Target, a carboxypeptidase regulatory-like domain-containing protein from Planctomycetia: MTHLRTLAAGLALAAAGCGSGPVPVSGTVTRNGDPLPAGYVTFEPDPAAGTTGPGATAPVQNGAFALPPDHAVAPGKYLVRIGPPMLGSGSDKALAATAFKPWETTAEVPPGGGTLAFDVPAKP

Starting binder, a nanobody (VHH): QVQLQESGGGVVGPGGSLRLACAFSGRLPSNTAIAWFRQTPGEERDFVAAIWLVGGLTSYGDFVEGRFTITRDNAKNTVNLQMNFLKPEDTADYYCAAVTWTLSGGLKYYWGQGTQVTVSS

Predicted structure:
């Protein structure tokens, strides 16, 4: 008989998922039913919910974003801001032509991190 | 009142290095990036590099090709642009800006005065 007892002991998931320390976060952003072509997403800890630590900002490219591994955030509630590209080649006029109203929402980053989805309203 | 002051411009030979500094002061929203732009006469302003106040995310214009590095000195309220392997086409007026979203959905820019960088061929 083989040793099947070792299967459950290897994961210890309760210790890893206790909501301590930075965790990986990635996700998707849509607007008007389509992936957002370009933009930025900012996670700012919500102090009213007791979330602490630094915030993070990531670019949105073709409807996807990922917080860099070395700038991950802790689990908790965040104020999330999504806006159009602020920076790029060309004039200020070209940047204004791609603008849409920045949108604010809240999100919870779960223990262990994960994938979040945001749908920016067609009208703010 | 938001104020930005650039320094560190000058003349250098091809392949040389310069370090620009942007000292900023005043009340800035948390959704602000500090950025560098450049402009040559008769052309539109080009994005060079940015660093976001929340989280320190950096981004670079495509022409930078790994040659420039933007950093922030929190103790001095200063953002620095280290420019290495400079080419004659990098010759321009370099401007520091604070860039933020307005509640109306547009962008607001607070510009510095600019500093000239000249790379002699």
């Amino acid at each position: 008989m083989t040793h099947l007892r070792t299967l459950a002991a290897g994961l210890a998931l309760a210790a890893a998922g206790c909501g301590s320390g930075p965790v990986p976060v990635s996700g998707t952003v849509t607007r008007n039913g389509d992936p957002l072509p370009a933009g930025y997403v900012t996670f700012e800890p919500d102090p009213a919910a007791g979330t602490t630590g630094p915030g993070a900002t990531a670019p949105v490219q073709n409807g996807a974003f990922a917080l860099p591994p070395d700038h991950a955030v802790a689990p908790g509630k965040y104020l999330v801001r999504i806006g159009p590209p602020m920076l790029g080649s060309g004039s200020d006029k070209a940047l204004a032509a791609t603008a849409f109203k920045p949108w604010e929402t809240t999100a919870e980053v779960p223990p262990g991190g994960g994938t979040l989805a945001f749908d920016v309203p067609a009208k703010p | 009142q938001v104020q930005l002051q650039e320094s560190g411009g000058g003349v250098v030979g091809p392949g040389g290095s310069l370090r620009l500094a942007c000292a900023f002061s005043g009340r800035l929203p948390s959704n602000t990036a500090i950025a560098w732009f450049r402009q040559t006469p008769g052309e539109e302003r080009d994005f060079v590099a940015a660093i976001w106040l929340v989280g320190g995310l950096t981004s670079y214009g495509d022409f930078v090709e790994g040659r420039f590095t933007i950093t922030r000195d929190n103790a001095k309220n200063t953002v620095n642009l280290q420019m290495n392997f400079l080419k004659p086409e990098d010759t321009a007026d370099y401007y520091c800006a604070a860039v933020t979203w307005t509640l109306s959905g547009g962008l607001k820019y607070y510009w510095g005065q600019g500093t000239q960088v000249t790379v002699s061929s």

The site spans target strands carrying Y40, T42, E44 and T57, and a loop carrying M86 and L87. The binder's CDR2 lies against the strands, CDR3 and the framework meet the loop, and S30 in CDR1 hydrogen-bonds to target E44. Numbering is sequential along each chain, not by an antibody scheme.

All structures and binding outcomes here are computed, not measured. Each candidate is compared with the parent sequence, the best design so far, and every change is in the binder.

## Candidate 1: V54T and L107V

V54 in CDR2 packs against target T42 and G55, and its backbone hydrogen-bonds to T57. L107 in CDR3 rests on target M86. The V54T/L107V variant is predicted to bind the target worse, and has no reliable pose. Threonine adds polarity and valine shortens the reach, so either may undermine nonpolar packing.

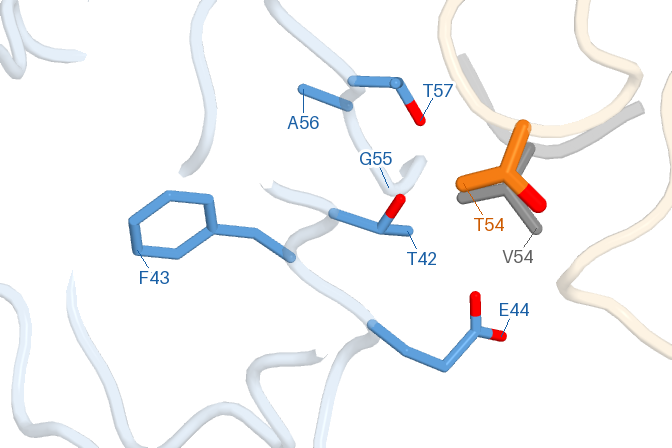
V54T near target T42, G55 and T57, with the old side chain gray, the new one orange and target residues blue. Here and below, any dashes link polar atoms that lie close in one sampled model; the text goes by what most predictions agree on, which may be fewer bonds.

## Candidate 2: S59G and G105R

S59 in CDR2 grazes target Y40 and L87, and G105 in CDR3 grazes target K101 and P102. Together, S59G and G105R weaken predicted binding, leaving the placement uncertain. Glycine may loosen CDR2, or arginine may be repelled by target K101.

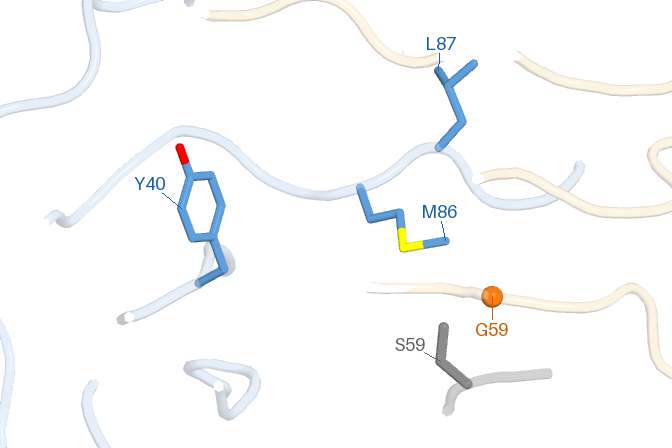
S59G near target Y40, M86 and L87.

## Candidate 3: G55L and Y109N

Binder G55 in CDR2 lightly touches target G55, A56 and H71, while Y109 in CDR3 brushes target M86. Variant G55L/Y109N is predicted to be affinity-lowering, and no clear pose emerges. Leucine may crowd the CDR2 turn, or the tyrosine ring may be missed beside M86.

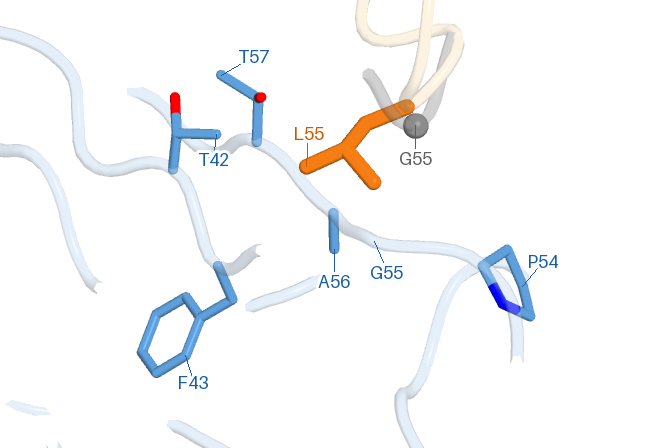
G55L laid onto the parent's pose, near target G55, A56 and T57.

## Candidate 4: G105S

Here G105, at the edge of target K101 and P102, changes alone. Against the parent sequence, G105S likely ties on predicted binding. Serine makes no steady contact. Binder V99 and Y109 pick up target L87 and D92 respectively, while binder F37 loses L87. Position 105 seems to tolerate a small side chain, but the parent stays.

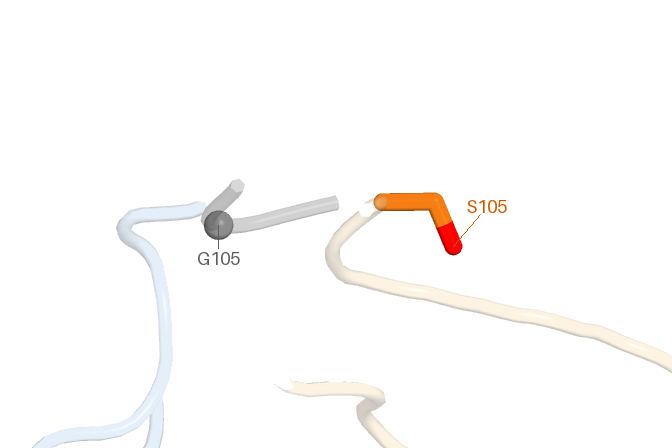
G105S with the old binder laid onto the new pose, and no target residue close enough to draw.

## Candidate 5: L107Y and Y109V

Both CDR3 positions face target M86, which L107 packs against and Y109 only skims. The L107Y/Y109V variant is expected to bind the target worse, and cannot be placed with confidence. Adding bulk at one position and removing it at the other may spoil the fit around the methionine.

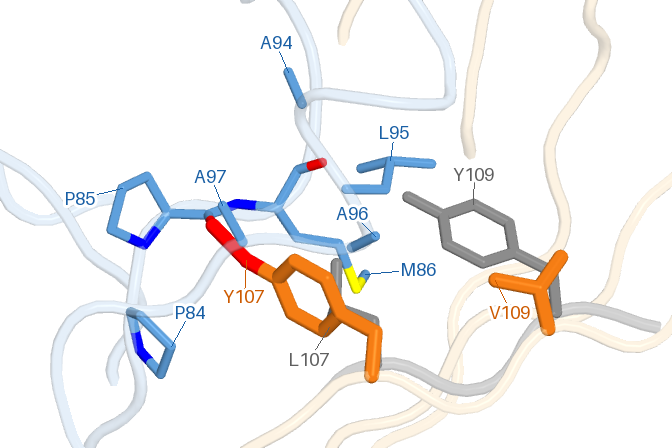
L107Y and Y109V near target P85, M86 and L95.

## Candidate 6: W101I

W101 in CDR3 lies against target G83, M86 and P102. W101I weakens binding in the prediction, and the pose becomes unreliable. This single change points to the tryptophan itself: its broad, flat ring probably covers a surface that a short, branched side chain cannot.

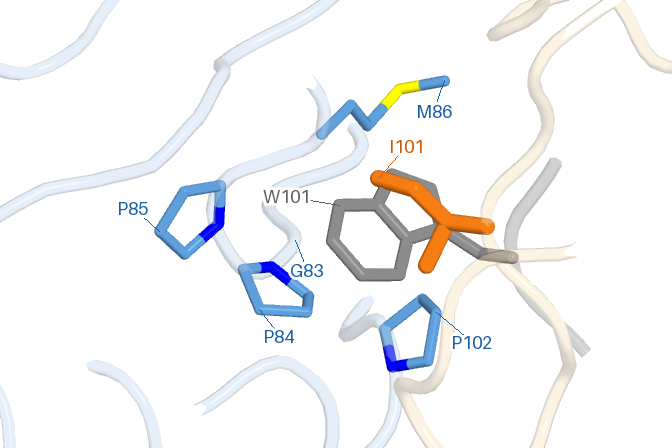
W101I near target G83, M86 and P102.

## Candidate 7: A33D and A35M

In CDR1, A33 just reaches target M86 and L87, and A35 just reaches L87. Variant A33D/A35M is computed to be affinity-lowering, with no settled pose. Aspartate would bring a charge against nonpolar side chains, and methionine may take up room that L87 needs.

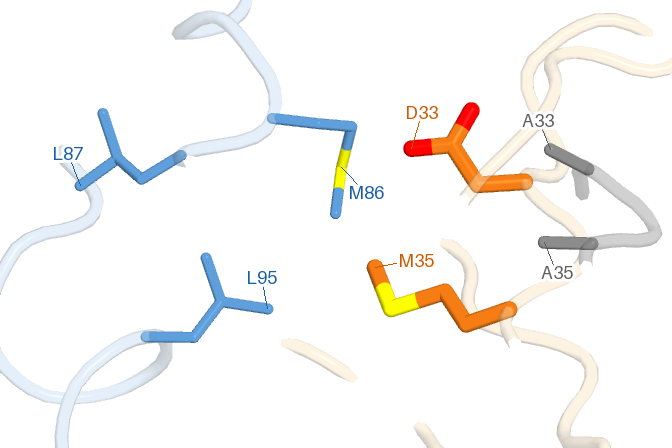
A33D and A35M near target M86, L87 and L95.

## Candidate 8: N31Y and G105Y

N31 in CDR1 has only a glancing contact with target R81, as G105 has with target K101 and P102. Against the parent sequence, N31Y/G105Y wins on predicted binding by a wide margin, and becomes the new parent.

The pose shifts. Y31 packs against target Y40, T42, G83, P84, M86 and P102, and hydrogen-bonds to the backbone of G83 and P84. Binder S30 gains packing and a hydrogen bond with target R81, W101 trades target G83 for F100, and F37 loses target L87. Y105 makes no steady contact. Tyrosine at 31, offering both a ring and a hydroxyl, is the likelier source of the gain, though neither change is tested alone.

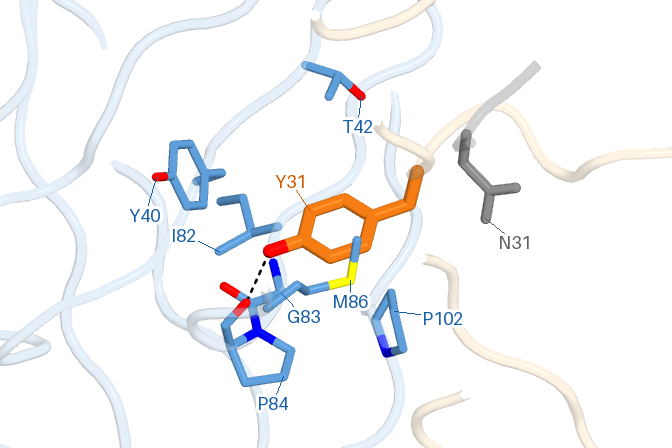
N31Y near target Y40, T42, G83, P84, M86 and P102.

## Candidate 9: Y31N and W101F

Y31 bridges the target's strands and loop, while W101 now lies along target P84 and A99 to P102. The Y31N/W101F variant is predicted to bind the target far worse, and lacks a dependable pose. Losing one ring and shrinking the other probably strips away much of this packing, but their shares cannot be separated.

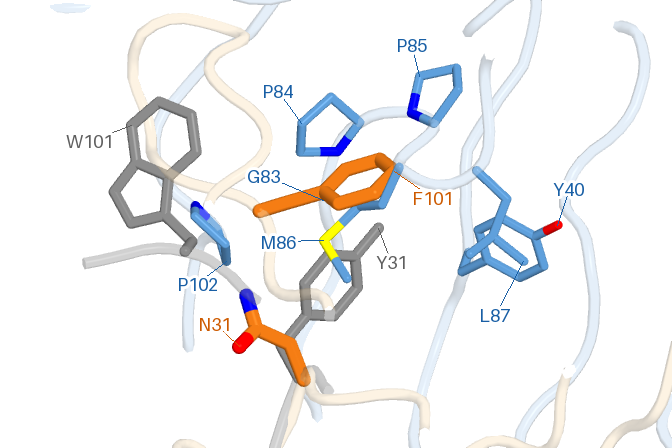
Y31N and W101F laid onto the parent's pose, near target Y40, G83, P84, M86 and P102.

## Candidate 10: Y31H and G55Q

Y31 hydrogen-bonds to the target backbone at G83 and P84, and binder G55 skims target G55 to T57 and H71. Y31H with G55Q greatly weakens predicted binding, and the placement is unresolved. Histidine may be too short to replace tyrosine, or glutamine may not fit the CDR2 turn.

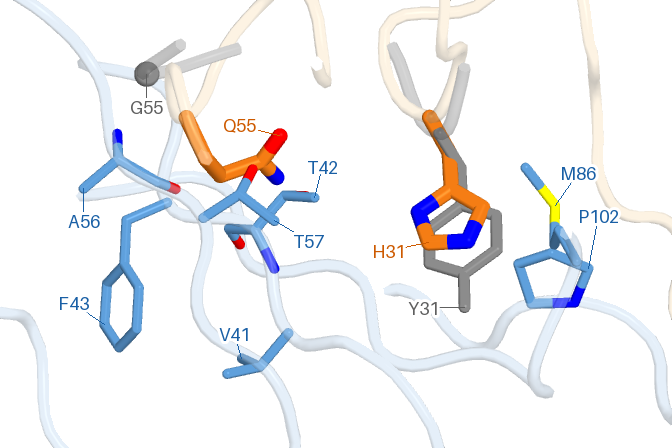
Y31H and G55Q laid onto the parent's pose, near target T42, A56, T57 and M86.

## Candidate 11: L103D

L103 in CDR3 packs against target K101. Variant L103D is predicted to be affinity-enhancing, and is carried forward. Aspartate touches K101 only lightly, but a negative charge plausibly suits a lysine neighbor better than leucine does. Contacts also move elsewhere: target R81 passes from binder S30 to Y31, target Y40 passes from Y31 to W101, and binder F47 packs against target L87.

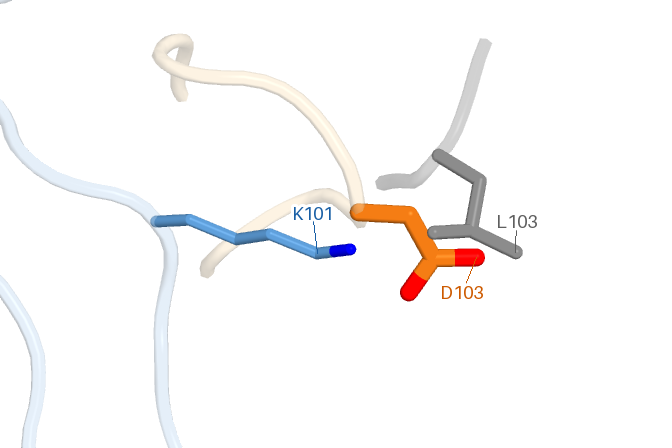
L103D beside target K101.

## Candidate 12: S30K and G55S

S30 in CDR1 hydrogen-bonds to target E44, and binder G55 still sits lightly against target G55 to T57 and H71. Against the parent sequence, S30K/G55S loses heavily on predicted binding, with no trustworthy pose. Lysine could in principle pair with E44, but may be too long or too near target R81. Even serine may be too much at 55.

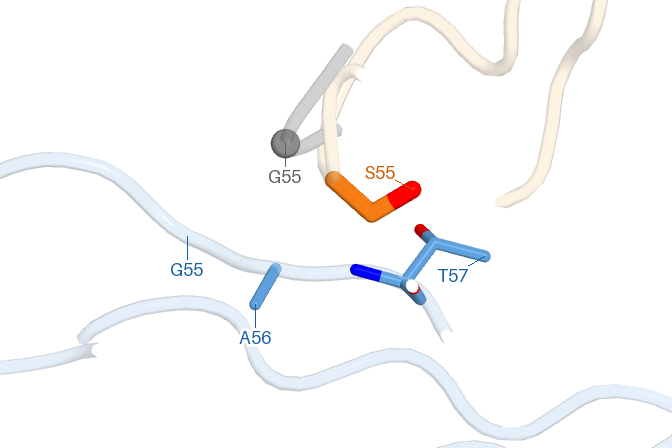
G55S laid onto the parent's pose, near target G55, A56 and T57.

## Candidate 13: G55A and W101L

Binder G55 keeps the same light contacts. W101 in this parent packs against target Y40, R81 to P84, M86 and P102, and hydrogen-bonds to the P84 backbone. The G55A/W101L variant is modelled as binding the target far worse, and its position is uncertain. Leucine, like isoleucine, lacks tryptophan's ring and side-chain NH, although the alanine may also contribute.

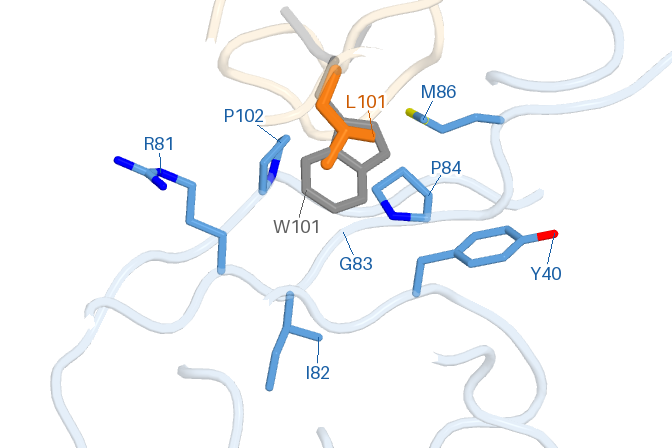
W101L laid onto the parent's pose, near target Y40, R81, P84, M86 and P102.

## Candidate 14: G55I

Binder G55, bordering target G55 to T57 and H71, now changes alone. G55I sharply weakens computed binding, and no convincing pose remains. Glycine's slight contacts do not explain so large a loss. The turn may need its backbone flexibility or have no room for a side chain, which would fit every replacement tried here.

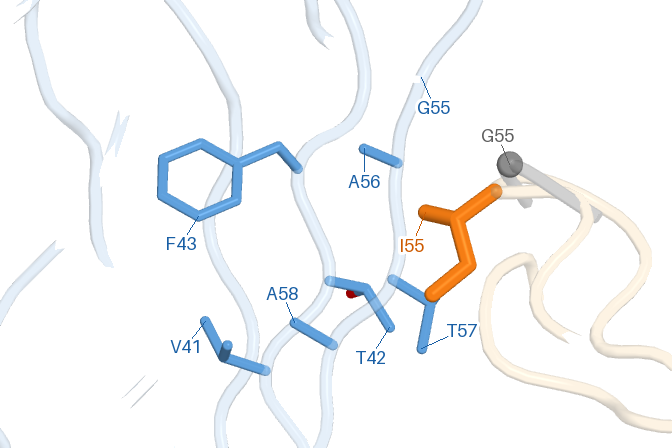
G55I laid onto the parent's pose, near target T42, G55, A56 and T57.

## Candidate 15: V54I and T102D

V54 packs against target G55 and A56, with its backbone bonded to T57. T102 in CDR3 grazes target P102. Variant V54I/T102D is computed to be affinity-enhancing, and becomes the parent.

I54 keeps the backbone bond and packs against target T42, E44 and G55, while D102 has no steady contact. Binder S30 regains target R81, Y31 regains target Y40 and T42, and W101 leaves target Y40, R81 and I82. The longer nonpolar side chain may fill the space better, or aspartate may favor nearby target K101. Neither change is isolated.

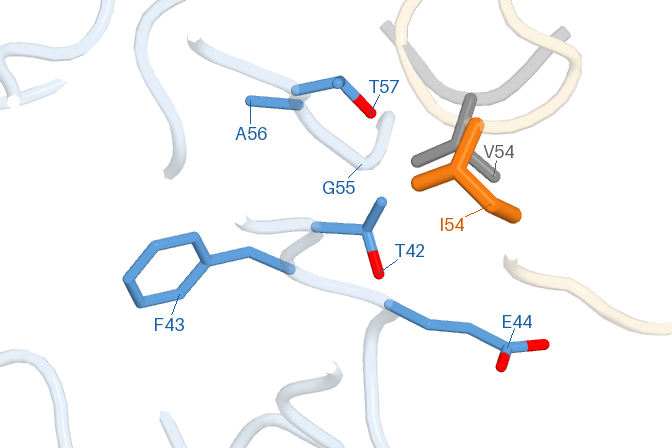
V54I near target T42, E44, G55 and T57.

## What the target wants

The best design carries N31Y, V54I, T102D, L103D and G105Y. It is predicted to bind far better than the start, with a confidently modelled interface.

Final sequence: QVQLQESGGGVVGPGGSLRLACAFSGRLPSYTAIAWFRQTPGEERDFVAAIWLIGGLTSYGDFVEGRFTITRDNAKNTVNLQMNFLKPEDTADYYCAAVTWDDSYGLKYYWGQGTQVTVSS

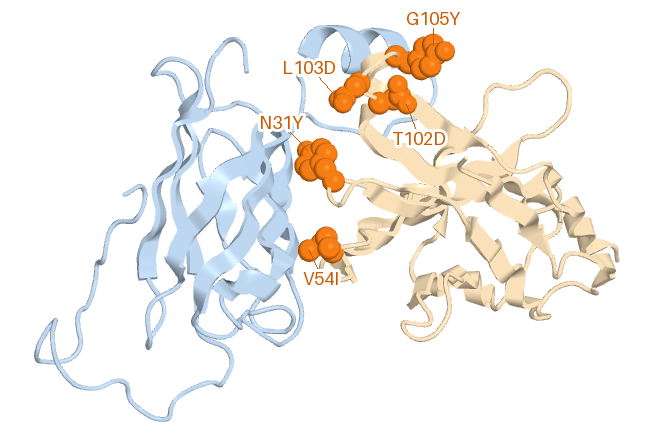
The final complex, with the target pale blue, the binder pale orange and side chains that differ from the start as orange spheres.

The predictions favor large aromatics at the center. Binder Y31 spans target Y40, T42, R81, M86 and P102 and hydrogen-bonds to the backbone of Y40, G83 and P84. W101 ends up along target A99 to P102, and although its contacts vary, every candidate replacing it fares worse.

Against the strands, the models favor nonpolar packing from binder W52, I54 and L57, with glycine at 55, whose backbone now bonds to target H71. Target M86 and L87 take mostly nonpolar cover from binder A33, F47, A50, V99 and L107, and binder Y109 bonds to the M86 backbone. At the rim, polar partners are favored: binder S30 hydrogen-bonds to target E44 and R81, and binder D103 forms a salt bridge with target K101.

The clearest things to avoid are an aliphatic residue at 101 and a bulky side chain at 55. On weaker evidence from paired changes, the predictions also disfavor smaller residues at 31, any other side chain at 55, lysine at 30, and added charge or bulk beside target M86 and L87.